A tyrosine on a helix of the target, ribosome-binding factor A from Alphaproteobacteria, sat amid aliphatic side chains and lysines at the site faced by this 78-residue minibinder. All structures and binding effects described here were computed, and none was measured.

Target sequence: MPVLKLYKDKNIDCKIDLVLIEDYLIKIMNAELNAKFENCQIIWITTEIFKSEYKIYGELLLRKNENRTNLIKNNFLNKIGKKLSKSFSTNIRLRSFSIKDELINAAQIKLGEDDDR

Starting binder: MTQEEYEQEIERLAEELEELGATDDASDMRFGLQWVLNGDPVALELFKFLSGDFDDPEVKAIFDRAVEVLERLKAVLS

Here is the predicted structure of the unmutated complex.
């Protein structure tokens, strides 16, 4: 973590290369959330968003971190929200969820990696 | 021009943005400087993305000037 999931309506296109937007988002996660680059993940989900003025909806999943205040998180969400809204010319809604470590279980599986015994 | 003089010009431009109330834009300008100083290979392209269409022509003009300064700084650093 952090993991940023971005649900985008299928009819909304970005004028800018998505790779540049992803690089921007990861850099701001590093600078403002103190996240390491290797821990940041951006996921785009193209779908249909009905009867909402917010044609992009985002969820930011974080580990709970005492040094990461609500002010820090709100400033981050507002900053990236403004850039995403301009980049896609649409309204955006963002939420963050800070998850206690005891509620998180994880596995990482790398295909074709050989484990030393 | 020296690297320090280019850095000072970017800071002056960021201060102009703050005087206009464009605090988030000033923060982005300072990040763009750090990306160039760190040798990030996409720093200029990303900064040009940040200097895209602005509603305020004064803010846009300041970012267009910053692009010119950062281009020169990158040339000096290479």
């Amino acid at each position: 973590m952090p993991v940023l999931k971005l649900y985008k309506d299928k009819n909304i296109d970005c004028k800018i290369d998505l790779v540049l937007i992803e690089d921007y988002l990861i850099k701001i996660m590093n600078a403002e959330l103190n996240a390491k680059f290797e821990n940041c993940q951006i996921i785009w989900i193209t779908t249909e968003i009905f009867k909402s003025e917010y044609k992009i909806y985002g969820e930011l999943l974080l580990r709970k971190n005492e040094n990461r205040t609500n002010l820090i998180k709100n400033n981050f969400l507002n900053k990236i929200g403004k850039k995403l809204s301009k980049s896609f010319s649409t309204n955006i809604r963002l939420r963050s969820f800070s998850i206690k470590d005891e509620l998180i279980n994880a596995a990482q599986i790398k295909l074709g990696e050989d484990d030393d015994r | 021009m020296t690297q320090e003089e280019y850095e000072q010009e970017i800071e002056r431009l960021a201060e102009e943005l703050e005087e206009l109330g464009a605090t988030d834009d000033a923060s982005d300008m300072r990040f763009g400087l750090q990306w160039v100083l760190n040798g990030d290979p996409v720093a200029l392209e990303l900064f040009k993305f940040l200097s895209g269409d602005f509603d305020d022509p004064e803010v846009k003009a300041i970012f267009d000037r910053a692009v010119e300064v950062l281009e020169r700084l990158k040339a000096v650093l290479s």

In the starting model, the binder's helix 2 laid F31 against target I28 and A31, and W35 against K27, while its D24 and D28 paired with target lysines. Helix 3 covered target L20, I21 and that tyrosine, Y24, using L46, F49 and L50. Each variant was compared with the parent sequence, meaning the best design up to that point.

E15A ranked level with the parent sequence and was not kept. Neither side chain at this helix 1 position made steady contact with the target.

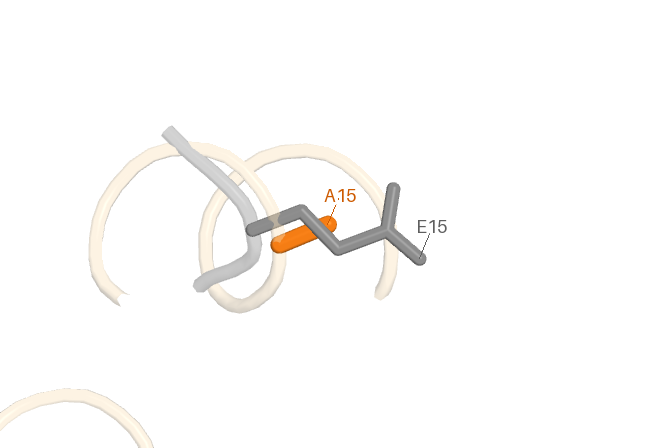
E15A, with no target residue near enough to draw; close-ups show the old side chain in gray, the new one in orange and target residues in blue. Throughout, dashed lines are the polar contacts of just the one model drawn; the text follows the consensus of the predictions, so the two can differ.

F54Y was predicted to leave binding about the same and was set aside. The loop phenylalanine only grazed target K83 and K86, and the tyrosine found no lasting partner.

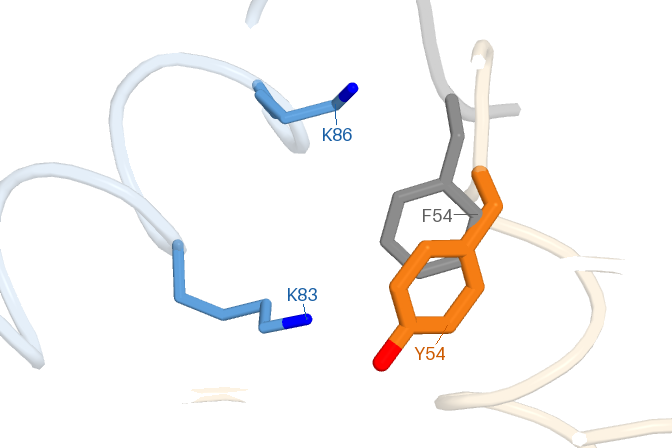
F54Y with target K83 and K86.

D40A was predicted to destabilize the complex and was dropped. This loop aspartate had formed a salt bridge with target K27, despite lying near the like-charged D23. With alanine, no reliable pose emerged, suggesting that the bridge helped locate the binder.

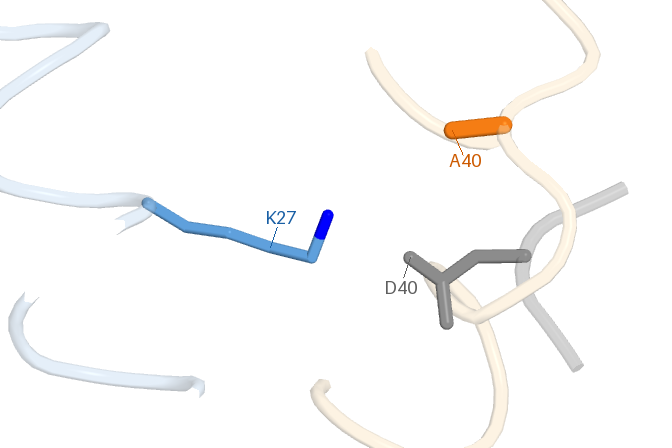
D40A with target K27.

L46I ranked higher and became the parent sequence. Leucine on helix 3 had rested on target L20, Y24 and K27, whereas isoleucine met D23, Y24 and K27. Nearby, binder W35 took over target I28 from F31, which picked up E32. The beta-branched shape may have seated the helices better without adding bulk.

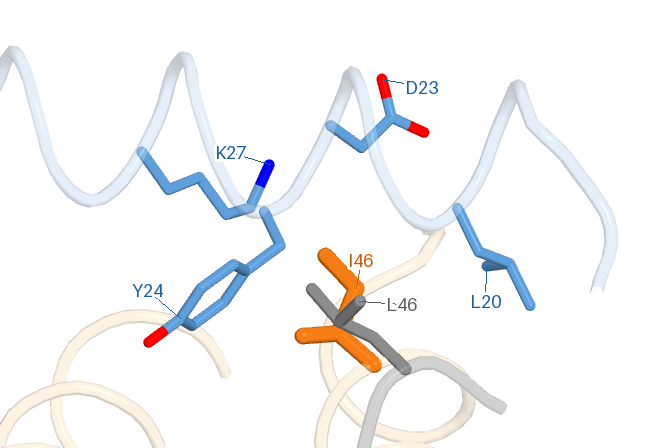
L46I with target L20, D23, Y24 and K27.

For L50A, the predicted effect was negative, so leucine stayed. It had leaned on target Y24 from helix 3, and the alanine variant could not be placed with confidence. A methyl group was probably too short to cover the ring.

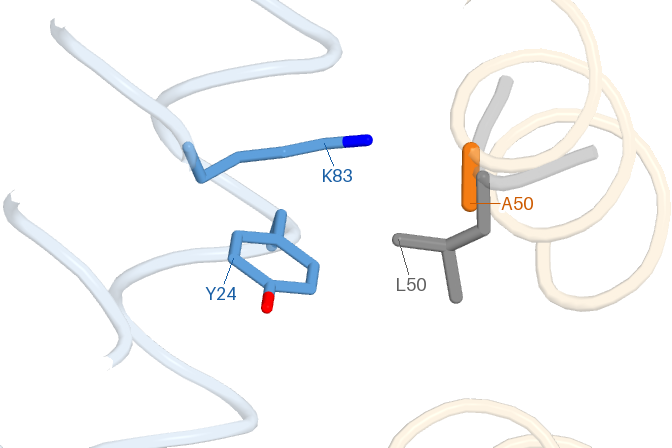
L50A with target Y24 and K83.

F31Y was predicted to strengthen binding and was carried forward. Phenylalanine had contacted target A31 and E32. Tyrosine kept both, reached I28 and hydrogen-bonded to E32, while binder S27 regained a hydrogen bond to K79. A ring with a polar tip seemed well suited to a nonpolar patch ending in a carboxylate.

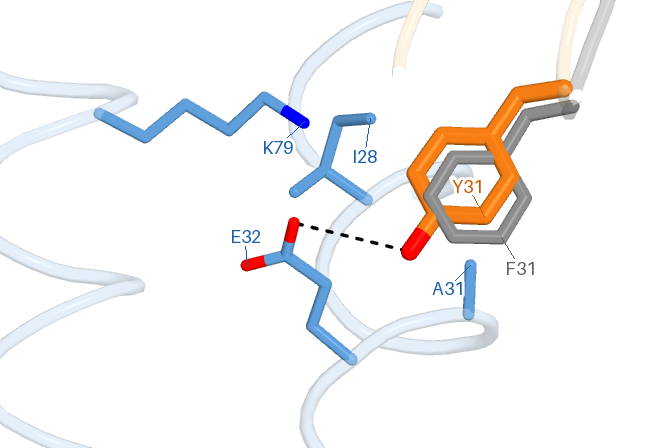
F31Y with target I28, A31, E32 and K79.

D53F was predicted to stabilize the complex and joined the parent sequence. The helix 3 aspartate had lain against target K86 without forming a salt bridge. Phenylalanine touched I16 and S87 as well. A lysine has a long hydrocarbon stem, and here a nonpolar neighbor apparently served better than an unpaired charge.

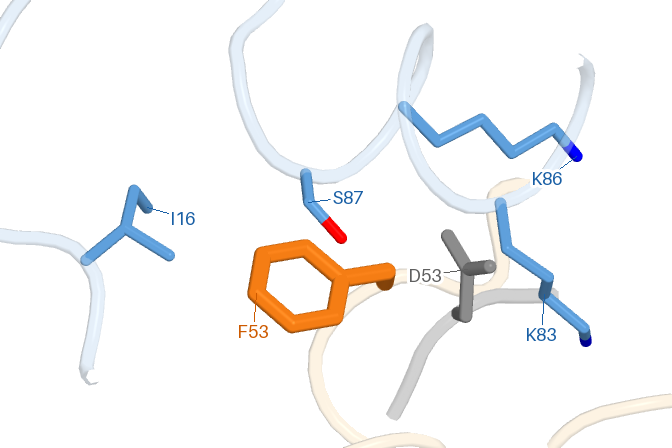
D53F with target I16, K83, K86 and S87.

S27A/V42T/I46A/L50Q ranked far lower and was discarded. Binder A27 could not keep the hydrogen bond to target K79, A46 held only K27, and Q50 merely brushed Y24 and K83. Binder D24 also lost its salt bridge to K82, and D28 came off Y24. New hydrogen bonds from T42 to target D23 and K27 did not compensate. Uncovering Y24 was a plausible cause, consistent with L50A, though the four swaps could not be separated.

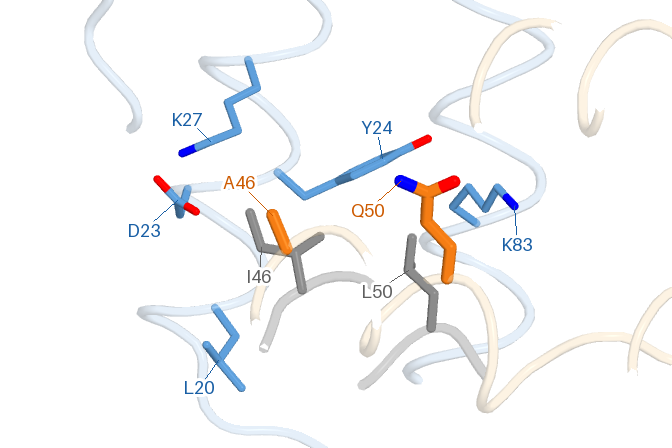
The I46A/L50Q swaps with target L20, D23, Y24, K27 and K83.

V42M was predicted to weaken binding and was not adopted. Valine on helix 3 had hardly reached target D23 and K27, while methionine settled against D23. Binder D28 gained a salt bridge to K83, but D40 came close to the like-charged D23. These mixed changes did not clearly explain the loss.

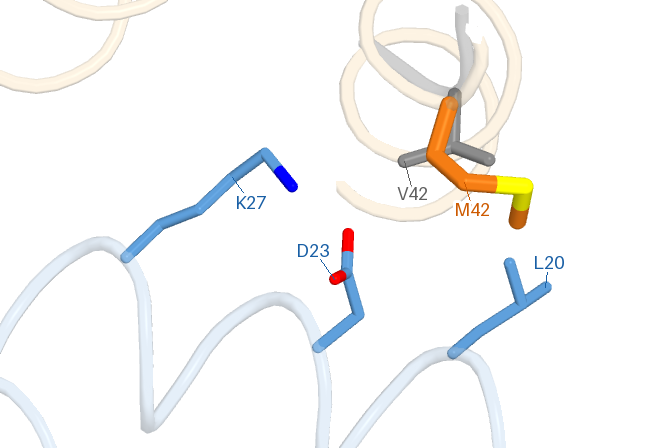
V42M with target L20, D23 and K27.

With F53L the predicted effect was positive, and the swap was retained. Leucine kept target K86 but gave up I16 and S87, while binder L50 now reached K83. The smaller nonpolar side chain may have let helix 3 settle more comfortably, even though it touched less itself.

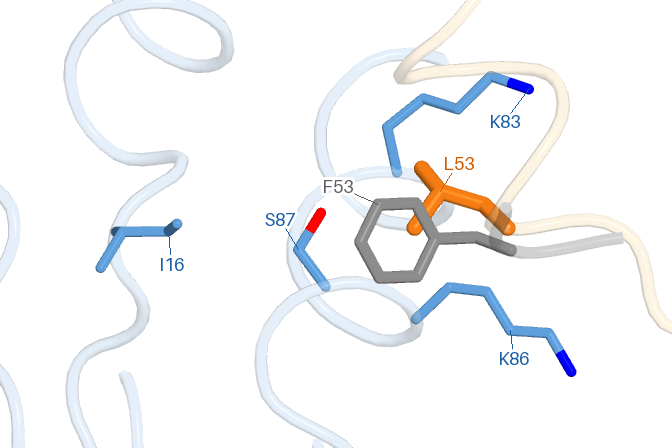
F53L with target I16, K83, K86 and S87.

E16Q made no appreciable predicted difference and was left out. Charged or neutral, this helix 1 residue stayed clear of the target.

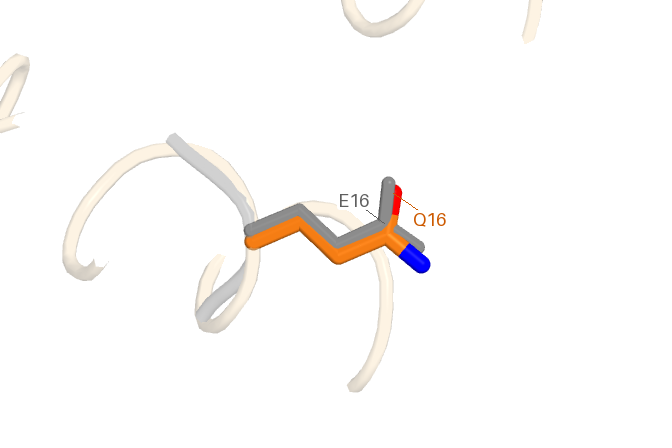
E16Q, with no target residue near enough to draw.

V42M/E45R/F49W/V67I ranked higher, and all four swaps entered the parent sequence. On helix 3, E45 had only skimmed target L20, whereas R45 formed a salt bridge with D17. F49 had contacted D17, L20 and I21. W49 kept the latter two, added Y24 and K83, and hydrogen-bonded to S87, as its larger ring and indole NH allowed. M42 lay on L20 and D23, and position 67 on helix 4 remained outside the interface.

Elsewhere, binder L53 gained target K83, S27 lost its hydrogen bond to K79, and D40 again approached D23. R45 and W49 looked the likeliest contributors, but neither was tested alone. Since V42M had ranked lower by itself, it was either helped by its new neighbors or carried despite a cost.

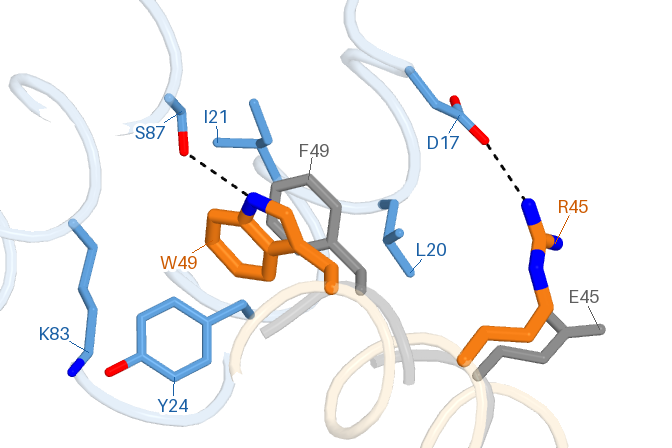
The F49W/E45R swaps with target D17, L20, I21, Y24, K83 and S87.

D28E/W35Y/M42R/I46W was predicted to destabilize the complex severely and went no further. Binder D28 had hydrogen-bonded to target Y24 and paired with K79, but E28 lost that hydrogen bond and paired with K83 instead. Y35 left K27 and I28 for a hydrogen bond to D23, R42 kept only L20, and W46 only Y24. Binder Y31 also lost its hold on A31 and its hydrogen bond to E32, and D25 lost its bridge to K83. The pattern suggested a shifted binder, perhaps displaced by the bulky W46, though no single swap could be blamed.

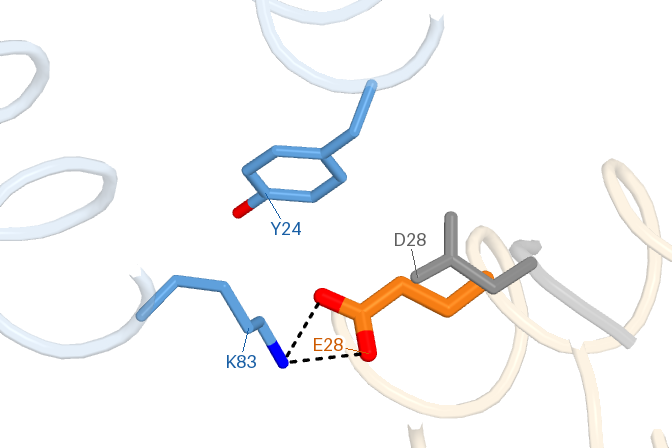
D28E with target Y24 and K83, with the old binder laid onto the new pose.

The predicted effect of K74R was neutral, and lysine remained. This helix 4 position had no steady target partner with either base.

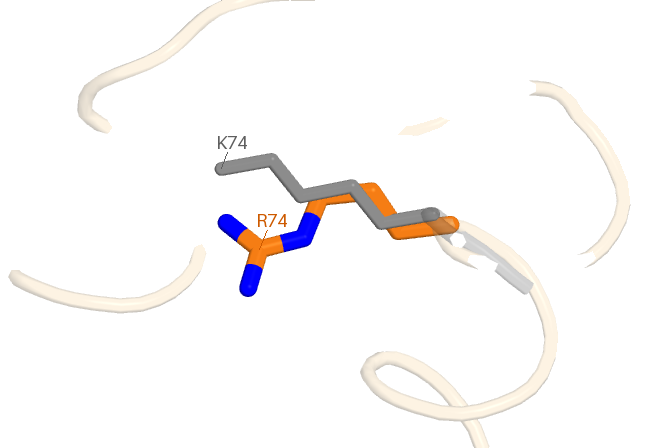
K74R, with no target residue near enough to draw.

Y31T was predicted to weaken binding, so tyrosine was kept. Threonine scarcely reached target A31, giving up the contacts with I28 and E32 and the hydrogen bond. A hydroxyl was apparently of little use without the ring to extend it and cover the patch.

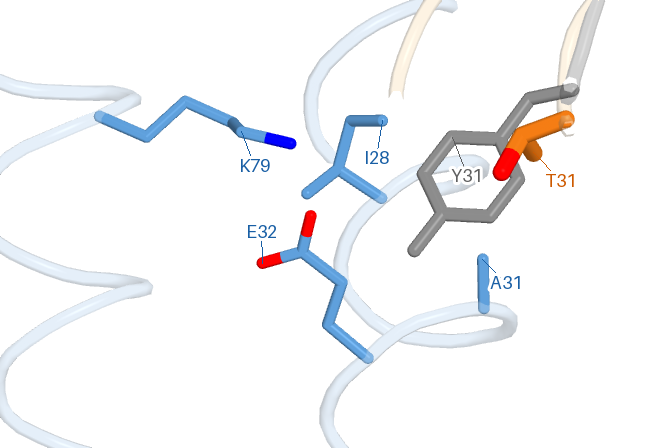
Y31T with target I28, A31, E32 and K79.

D24E/D28E/Y31K/D55N ranked much lower and was rejected. Binder E24 lost touch with target K79, and N55 in the loop gave up a salt bridge to K86. K31 paired with E32, but left I28 and put a positive charge near K79. E28 kept the aspartate's contacts and added a bridge to K83, while binder D25 lost its own. Removing the ring at 31 probably contributed, as with Y31T, but the other swaps may have shared the cost.

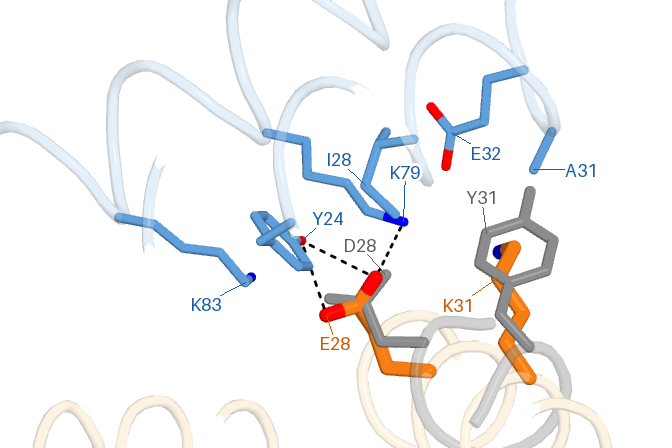
The D28E/Y31K swaps with target Y24, I28, A31, E32, K79 and K83.

E15Q left the ranking essentially unchanged and was not taken up. Like alanine before it, glutamine here made no steady target contact.

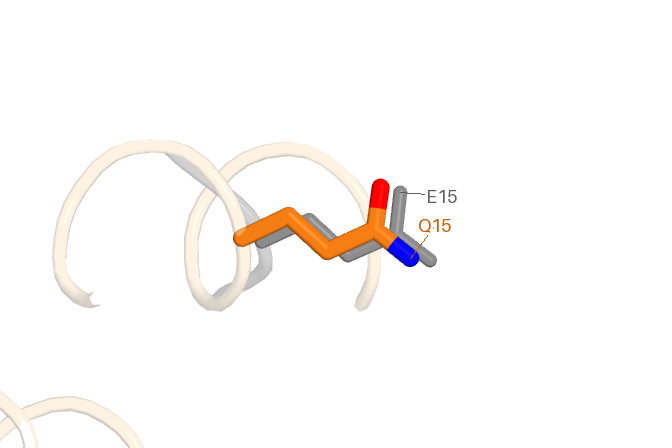
E15Q, with no target residue near enough to draw.

The best design carried F31Y/V42M/E45R/L46I/F49W/D53L/V67I relative to the start. It ranked far higher than the starting binder, with a confidently predicted interface.

Final binder: MTQEEYEQEIERLAEELEELGATDDASDMRYGLQWVLNGDPMALRIFKWLSGLFDDPEVKAIFDRAIEVLERLKAVLS

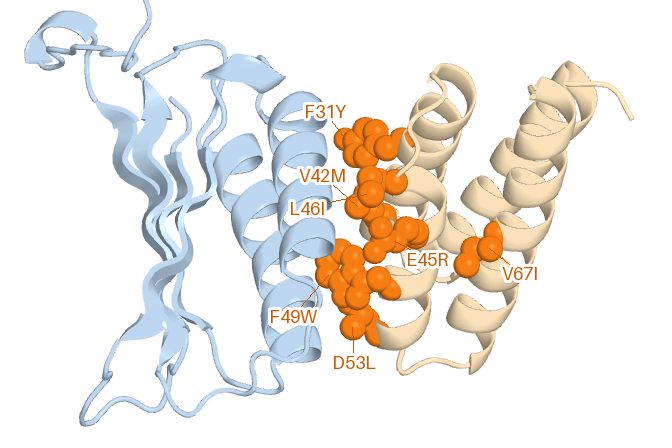
The final complex, with the target in pale blue, the binder in pale orange and side chains that differ from the start as orange spheres.

For this target, the predictions favored nonpolar cover over L20, I21, Y24 and the stems of the nearby lysines. On the binder, that meant isoleucine at 46, leucine at 50 and leucine at 53, along with tryptophan at 49, whose support came only from a combined variant. Position 31 did best with tyrosine, spanning target I28 and A31 and hydrogen-bonding to E32, while binder W35 covered K27 and I28.

Around that core, the favored design matched the target's charges: binder D40 to K27, D28 to K79, D25 to K83, D55 to K86 and R45 to D17. Of these, only D40 was tested alone. The predictions argued against alanine at 40 or 50, threonine at 31 and methionine at 42 on its own, and against combinations that stripped the ring from 31 or greatly changed the size of 46. Swaps at binder positions 15, 16, 54 and 74 offered no predicted gain.